Student: What chemical problem does this site pose? The target is an outer membrane protein beta-barrel domain-containing protein, and the binder is a 70-residue minibinder.

Target: MKIKLLMPIAVLFLALSMNVKAQTGRPDKLYSMSSIGFALPVGETSDYLKPKFSTALGLNLALGTKGLFLYPKVSLHAFQFNQITPDAGFNYTLQKGRATTYLLNVALGYRKIVKKWAYYGFAGAGGGFILTPQASVNAQTLQVTMDNKTNSTGIFEAGGGLEYNIGSANLFAEVSYMYGFGKIQNRTFNTVPISIGIKPNLSKLLSKL

Starting binder: QPNPHARNTFRIPDDPPKSLSLDELQQLGLQAIIEAQDELDPFGLPPVDVSEERVEELWRAAAARAAAAR

The two are predicted to dock like this:
């Protein structure tokens, strides 16, 4: 490896190491996030999905001292699936089935803190996939099989929330709009996630241990 | 591409109600799988493997109800 390439890499590692140490030494630099809730299908999406359970894990990483933060999140949204168009070569639409969405997105957010309260907004993008049921039959063996079809999509999500500081963590409630770029059942994939949860202050907790 | 894909198969028993068509028996089988999954995970989390015995119990109950409604 040439020395010219090694120097930029070394500088990057040093910068990342210094930033990590400085951030972990400041109590308000890093929060984790965990949440439960549901994602409410809207518009055409409500034709084939009903809300069930949602859960998410993420981080809020402060970018400077003025309230800007980076918000990576992985989420799971469960739905009841009511098929509109039967699978090819099949006369049956599946009802009350299961659809499960796995998403990764990264958002940029802004938080304003007022005493123990804070409110924030965010917007971001990502993607993942939706598992929907797919039925098949084998008339020779008299078997029916329930499988999962993978439907990939990109997403855009924008929303906001309210936080209350309880010391080592913030309790929070969040609402957002999630726009799917792909189609399911020849319909949109658009939802309104609603969630509550907790954001432990990882910088403060780690410095206390 | 992540996995798990729950794949559940149900074989229609040799003694089905005579008043029901094969298509109806197959549809009831698929719905029995869905019902068994809902018992294990009513919140609709990732797909689950279900007991073949439980699916047959649910299928037999549904088939009996459908036959009686004829």
């Amino acid at each position: 490896m040439k020395i010219k390439l090694l120097m930029p890499i070394a500088v990057l590692f040093l910068a990342l190491s210094m930033n990590v140490k400085a951030q972990t030494g400041r109590p308000d630099k890093l929060y984790s996030m965990s949440s439960i809730g549901f994602a409410l299908p809207v518009g055409e999406t409500s034709d084939y999905l009903k809300p069930k359970f949602s859960t998410a894990l993420g981080l809020n990483l402060a970018l400077g001292t003025k309230g800007l933060f980076l918000y990576p999140k992985v989420s799971l949204h469960a739905f009841q699936f009511n098929q509109i168009t039967p699978d090819a070569g099949f006369n049956y639409t599946l009802q009350k089935g299961r659809a499960t969405t796995y998403l990764l997105n990264v958002a940029l957010g802004y938080r304003k803190i007022v005493k123990k309260w804070a409110y924030y907004g965010f917007a971001g993008a990502g993607g993942g996939f939706i598992l929907t049921p797919q039925a098949s039959v084998n008339a020779q063996t008299l078997q029916v099989t329930m499988d999962n079809k993978t439907n990939s999509t990109g997403i855009f999500e924008a929303g906001g929330g309210l936080e209350y500081n309880i010391g080592s963590a913030n309790l929070f409630a969040e609402v957002s709009y999630m726009y799917g770029f792909g189609k399911i059942q020849n319909r949109t994939f658009n939802t309104v996630p609603i969630s509550i949860g907790i954001k432990p202050n990882l910088s403060k907790l780690l410095s206390k241990l | 591409q992540p996995n798990p894909h729950a794949r559940n198969t149900f074989r229609i028993p040799d003694d089905p109600p005579k008043s029901l068509s094969l298509d109806e028996l197959q549809q009831l089988g698929l719905q029995a799988i869905i019902e068994a999954q809902d018992e294990l995970d009513p919140f609709g989390l990732p797909p689950v493997d279900v007991s073949e015995e439980r699916v047959e119990e649910l299928w037999r109950a549904a088939a009996a109800r459908a036959a009686a409604a004829r």

Tutor: The site is mostly beta strands, where backbone groups that need hydrogen bonds lie among greasy and charged side chains. A binder has to accommodate them all. The structures and binding effects here are computed, not measured.

The binder's strand, around Asn8 to Arg11, pairs with the target's Leu142 to Met146 stretch. Its first helix lies against target Tyr92, Val144, Met146 and Arg98, and the following loop reaches target Phe53, Leu76 and Tyr102.

Student: What does the first step, Gln31Lys, do?

Tutor: Predicted affinity is about unchanged. The helix glutamine hydrogen-bonds to the backbone of target Gln95, while lysine finds no lasting partner. That bond seems dispensable, though contacts also shift in the binder's loops. The swap is not kept.

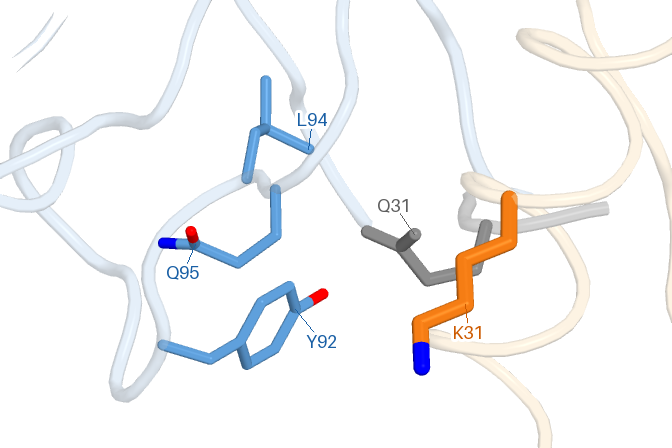
Gln31Lys near target Tyr92, Leu94 and Gln95, with the old side chain gray, the new one orange and target residues blue. Throughout, dashed lines are the polar contacts of just the one model drawn; the description keeps to bonds found in a majority of the models.

Student: And Arg11Phe, in the binder's strand?

Tutor: The calculation has no real preference. Either side chain rests against target Gln143, suggesting that this contact needs no positive charge. Arg11 stays.

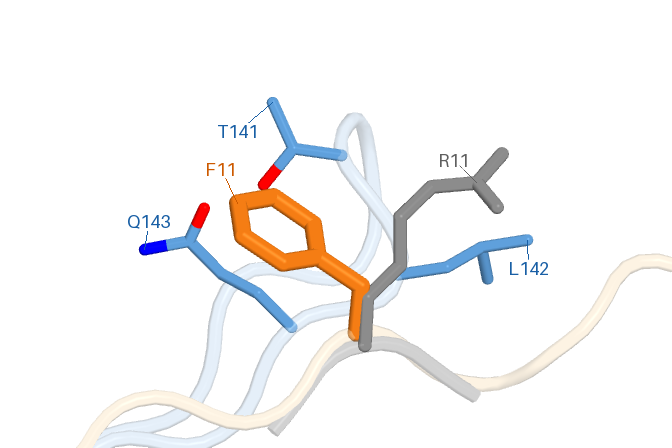
Arg11Phe beside target Thr141, Leu142 and Gln143.

Student: What about Asn8His + Ile12Val?

Tutor: That pair is predicted to impair binding severely. Originally, binder Asn8 and Ile12 make backbone hydrogen bonds with target Met146 and Leu142, at opposite ends of the paired stretch. The variant cannot be placed reliably on the target, so this step cannot apportion the blame. Both swaps are dropped.

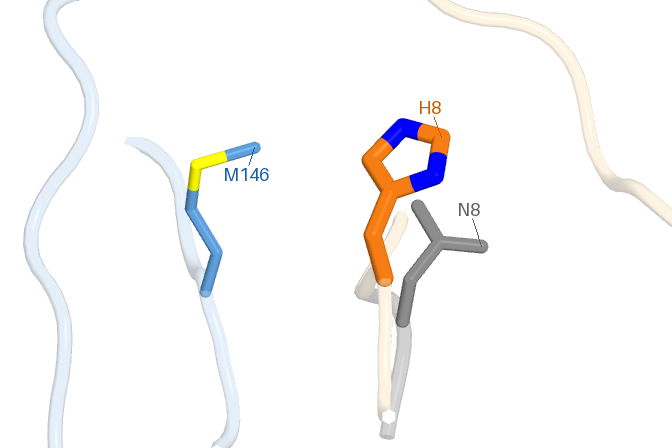
Asn8His with target Met146.

Student: How does Gly29Gln fare in the helix?

Tutor: It is expected to hurt. Glycine only grazes target Val144. Glutamine settles against it, but binder Phe10 loses its side-chain contact with that valine, and binder Ile33 leaves target Met146. The added bulk may disturb its neighbors.

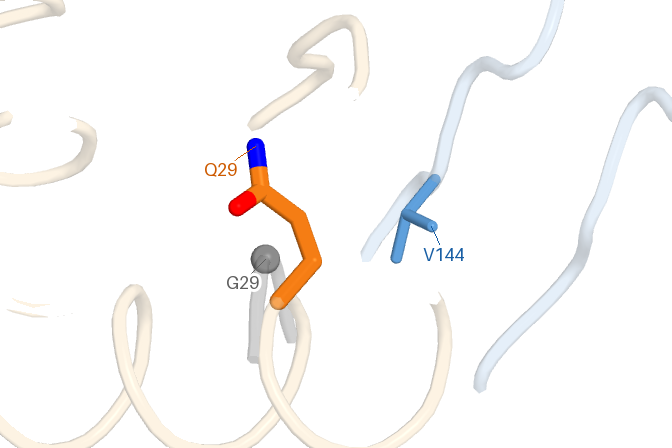
Gly29Gln next to target Val144.

Student: What happens with Ile12Leu, just past the strand?

Tutor: Binding is predicted to stay much the same. Leucine gives up the backbone hydrogen bond to target Leu142 and only brushes it, while contacts with target Gln143 and Val137 also go. The contacts don't explain why this costs so little. The start remains the best design so far.

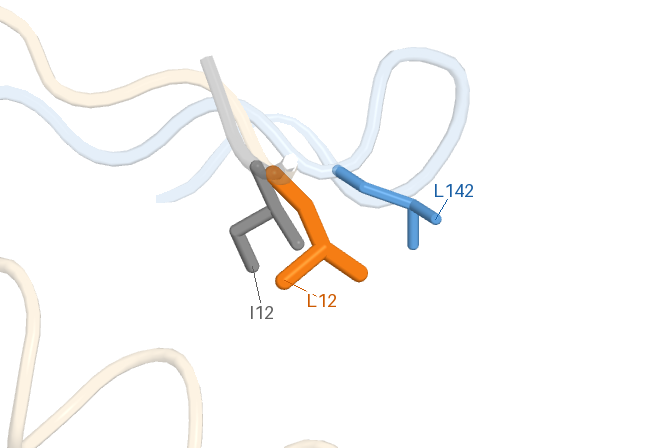
Ile12Leu alongside target Leu142.

Student: And Asp41Asn, in the loop after the helix?

Tutor: It is expected to neither help nor hurt. The neutral amide loses the salt bridge to target Arg98 but still touches that residue and keeps the backbone hydrogen bond. The charge pair may add little, perhaps because binder Asp38 also pairs with Arg98. Asp41 is retained.

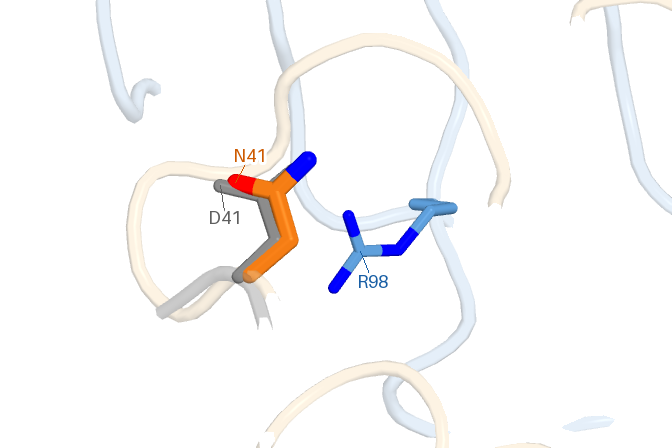
Asp41Asn with target Arg98.

Student: What does Gly29Ser do?

Tutor: Predicted affinity hardly moves, so glycine stays. Serine makes fuller contact with target Val144, while binder Phe10 loses its packing there and binder Asp38 loses its salt bridge. Since glutamine also displaces that Phe10 contact, this loss alone cannot explain the glutamine result.

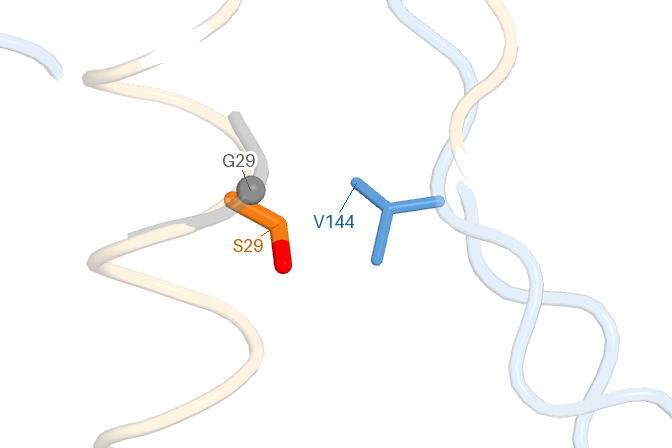
Gly29Ser beside target Val144.

Student: And Gly29Trp?

Tutor: This variant is expected to be a weaker binder. Despite its size, tryptophan finds no stable contact with Val144 or any other target residue. Binder Ala6 loses its backbone hydrogen bond to target Asn148, and binder Pro46 leaves target Leu76. There may be no suitable room for the ring.

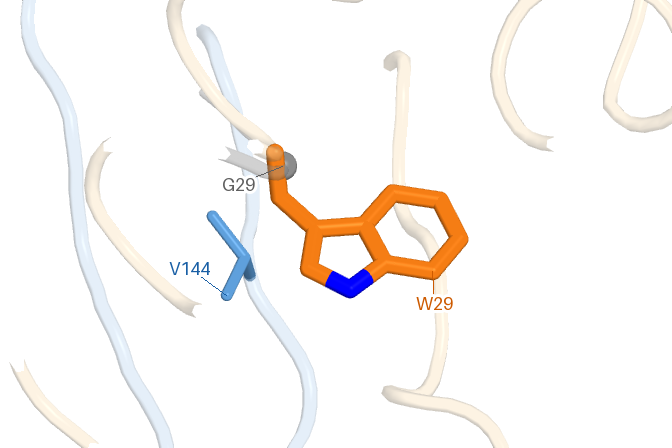
Gly29Trp and target Val144.

Student: What comes of Gln31Ile + Leu45Lys?

Tutor: It is strongly disfavored by the calculation. In the starting binder, Gln31 bonds to target Gln95, and Leu45 touches target Phe53 while its backbone bonds to target Arg98. The variant has no trustworthy bound arrangement to compare. A charge beside Phe53 could be costly, but neither swap is tested alone, and neither is kept.

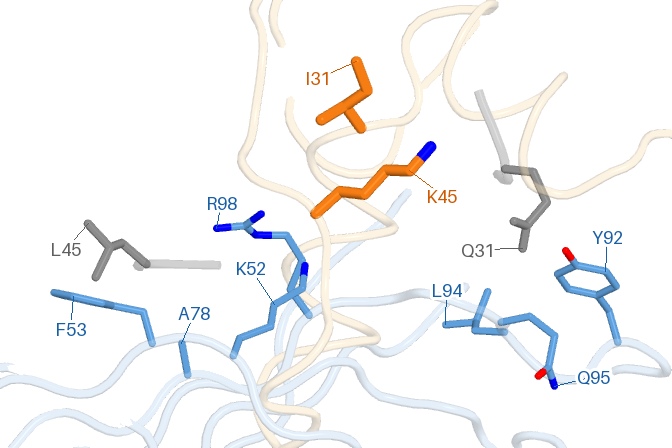
Gln31Ile + Leu45Lys laid onto the earlier design's pose, near target Phe53, Tyr92, Gln95 and Arg98.

Student: How about Leu45Phe?

Tutor: It is predicted to improve binding. This loop residue keeps its contact with target Phe53 and its backbone bond to target Arg98, and now reaches target Leu76 too. The broad ring probably covers this hydrophobic patch more fully than leucine can. This becomes the best design so far.

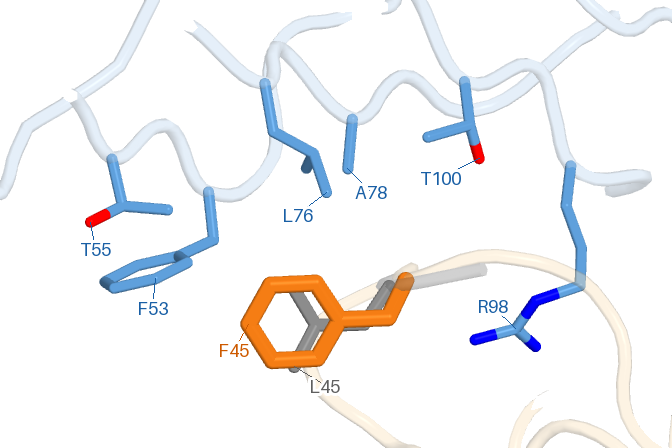
Leu45Phe among target Phe53, Thr55, Leu76 and Arg98.

Student: With Phe45 in place, what does Phe10Val do?

Tutor: Predicted affinity decreases sharply. The strand keeps its backbone hydrogen bond to target Val144, but the smaller side chain no longer lies against it, and binder Leu30 loses target Phe90. Gly29Ser loses the same Val144 contact harmlessly, so the ring may also support the binder's own structure. Phe10 stays.

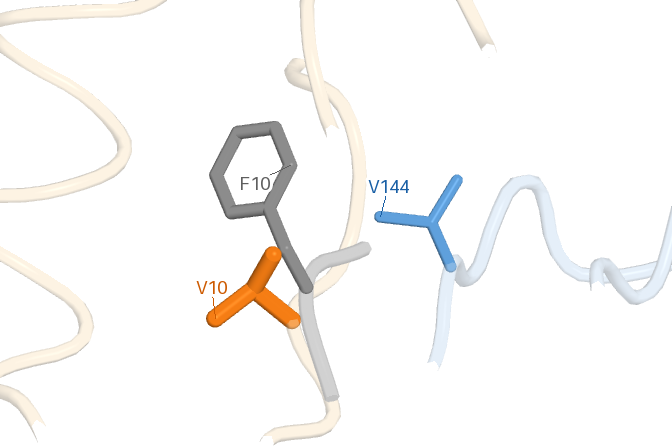
Phe10Val opposite target Val144.

Student: And Ile12Gln + Phe45Leu?

Tutor: Together they are expected to hurt badly. Binder Gln12 preserves the backbone bond to target Leu142. Leu45 still touches target Phe53 and Leu76 but loses its bond to Arg98. The binder's Asp38 salt bridge and its contacts with target Asn148 disappear too. Undoing Leu45Phe plausibly contributes, but the glutamine's share is unknown.

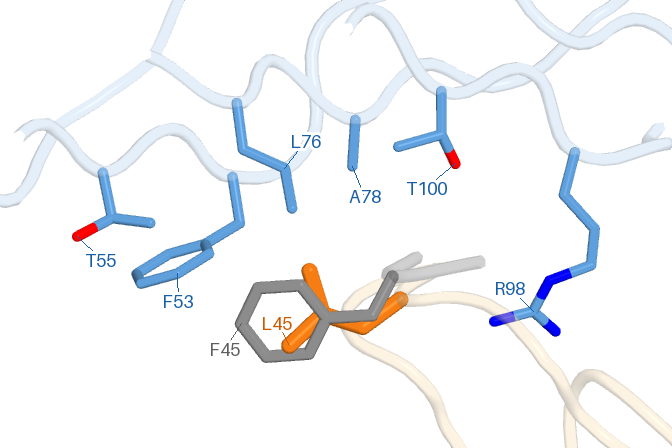
Phe45Leu amid target Phe53, Leu76, Arg98 and Thr100.

Student: What does Ile12Val do by itself?

Tutor: It is predicted to impair binding. The backbone bond from this position to target Leu142 goes, as do the links from binder Ala6 to target Asn148 and binder Arg7 to target Asp147. Binder Gln26 gains a bond to Leu142, apparently without compensating. Since leucine is tolerated without the backbone bond, side-chain size may matter here. Ile12 stays.

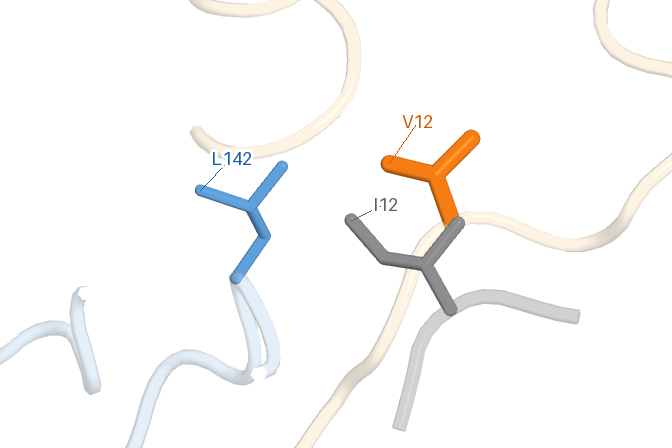
Ile12Val near target Leu142.

Student: How does Gly29Asn compare with the best design so far?

Tutor: It is expected to be a much weaker binder. Asparagine presses against target Val144, but binder Phe10 loses its packing there and binder Leu30 leaves target Tyr92, which binder Asp23 now contacts. Everything tried here that is larger than serine is disfavored, suggesting crowding, though size doesn't explain why asparagine fares so poorly.

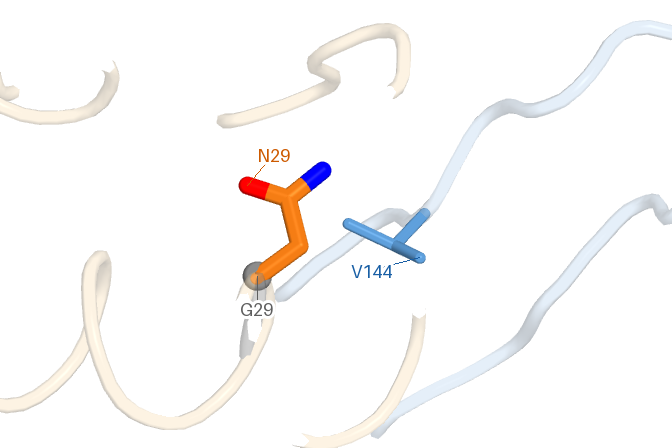
Gly29Asn with target Val144.

Student: What about Leu22Asp + Pro46Phe?

Tutor: Predicted affinity increases. In the helix, Leu22 only skims target Leu142, and aspartate has no persistent contact. In the loop, Pro46 lies against target Thr100 and Tyr102; phenylalanine keeps the Tyr102 contact and makes a backbone hydrogen bond to target Arg98. Binder Phe45 switches its backbone bond from Arg98 to Tyr102.

Unlike proline, phenylalanine has a backbone NH to donate, which may allow this rearrangement, but neither swap can be credited alone. Both join Phe45 in the best design so far.

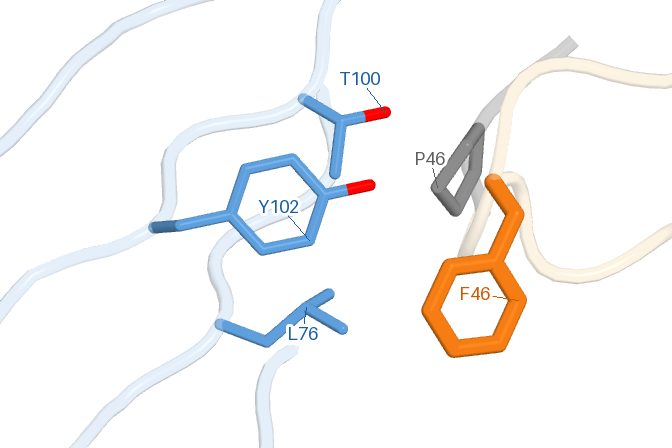
Pro46Phe beside target Leu76, Thr100 and Tyr102.

Student: On that design, what does Asp41Glu do?

Tutor: The calculation rates it about level. The longer acid keeps both the salt bridge and the backbone bond to target Arg98. Binder Phe45 adds contacts with target Ser54 and Thr55, to no evident benefit, so the swap is left out.

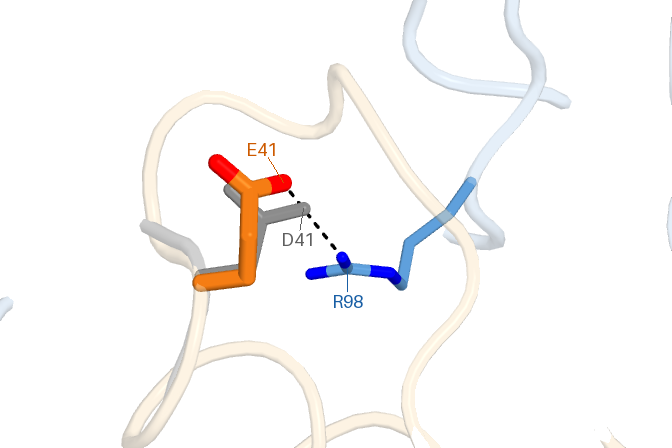
Asp41Glu next to target Arg98.

Student: And Gln37Glu, in the helix?

Tutor: No clear change in binding is predicted. Glutamate stays against target Arg98 and adds a salt bridge. With binder Asp38 and Asp41 already there, another acid may barely repay the cost of shedding its water. Gln37 remains.

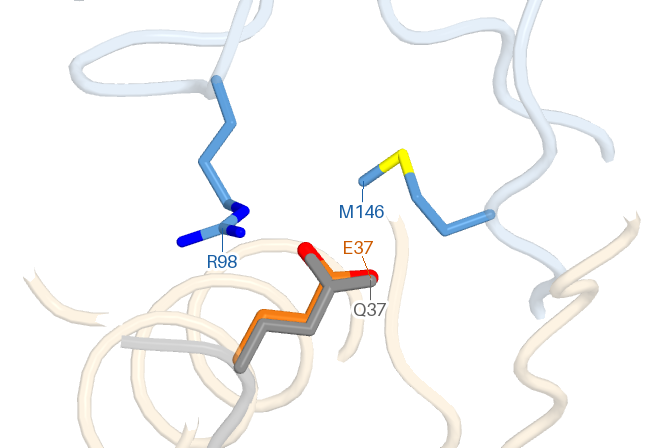
Gln37Glu with target Arg98 and Met146.

Student: What does Leu30Phe do?

Tutor: Predicted affinity stays about where it is. Leucine already sits against target Tyr92, Ala135, Val144 and Met146, and the ring extends to Phe90, Leu94 and Val137 as well. Touching more residues need not mean a better fit, and the swap is not adopted.

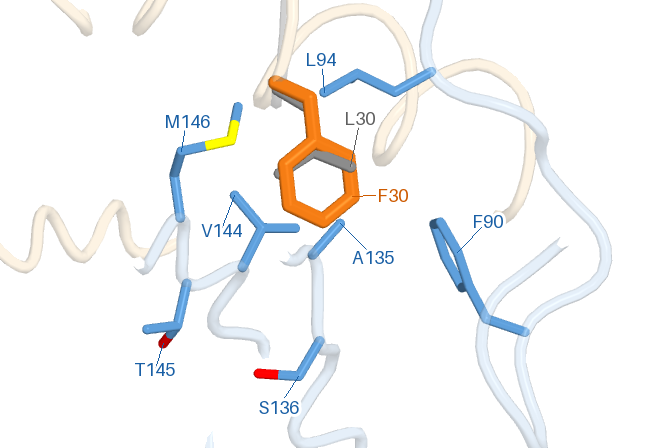
Leu30Phe among target Phe90, Leu94, Ala135, Val144 and Met146.

Student: Which design is best overall?

Tutor: The one carrying Leu22Asp + Leu45Phe + Pro46Phe. It is expected to be a much stronger binder than the start, and its interface is modelled with confidence.

Final binder: QPNPHARNTFRIPDDPPKSLSDDELQQLGLQAIIEAQDELDPFGFFPVDVSEERVEELWRAAAARAAAAR

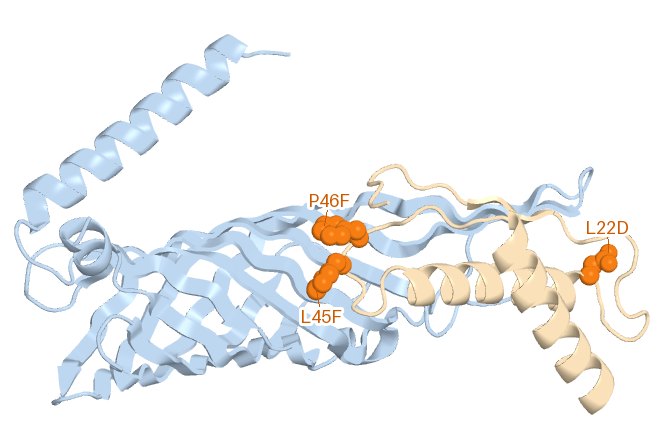
The whole final complex, with the target pale blue, the binder pale orange and the side chains changed by Leu22Asp + Leu45Phe + Pro46Phe as orange spheres.

Student: So what does this target want from a binder?

Tutor: The predictions favor a strand that pairs backbone to backbone with target Leu142, Val144 and Met146, with phenylalanine at binder position 10 and isoleucine or leucine at 12. On the helix, hydrophobic Leu30, Ile33 and Ile34 cover the surface around target Met146, and position 30 accepts phenylalanine too. Position 29 should stay as small as glycine or serine.

In the loop, they favor phenylalanine at 45 against target Phe53 and Leu76. Phenylalanine at 46, against target Tyr102 with its backbone bonded to Arg98, is favored too, though tested only alongside Asp22. Binder acids surround target Arg98, but adding or removing a single salt bridge there makes little predicted difference.

The calculations argue against valine at 10 or 12, anything larger than serine at 29, and the pairs Asn8His + Ile12Val, Gln31Ile + Leu45Lys and Ile12Gln + Phe45Leu.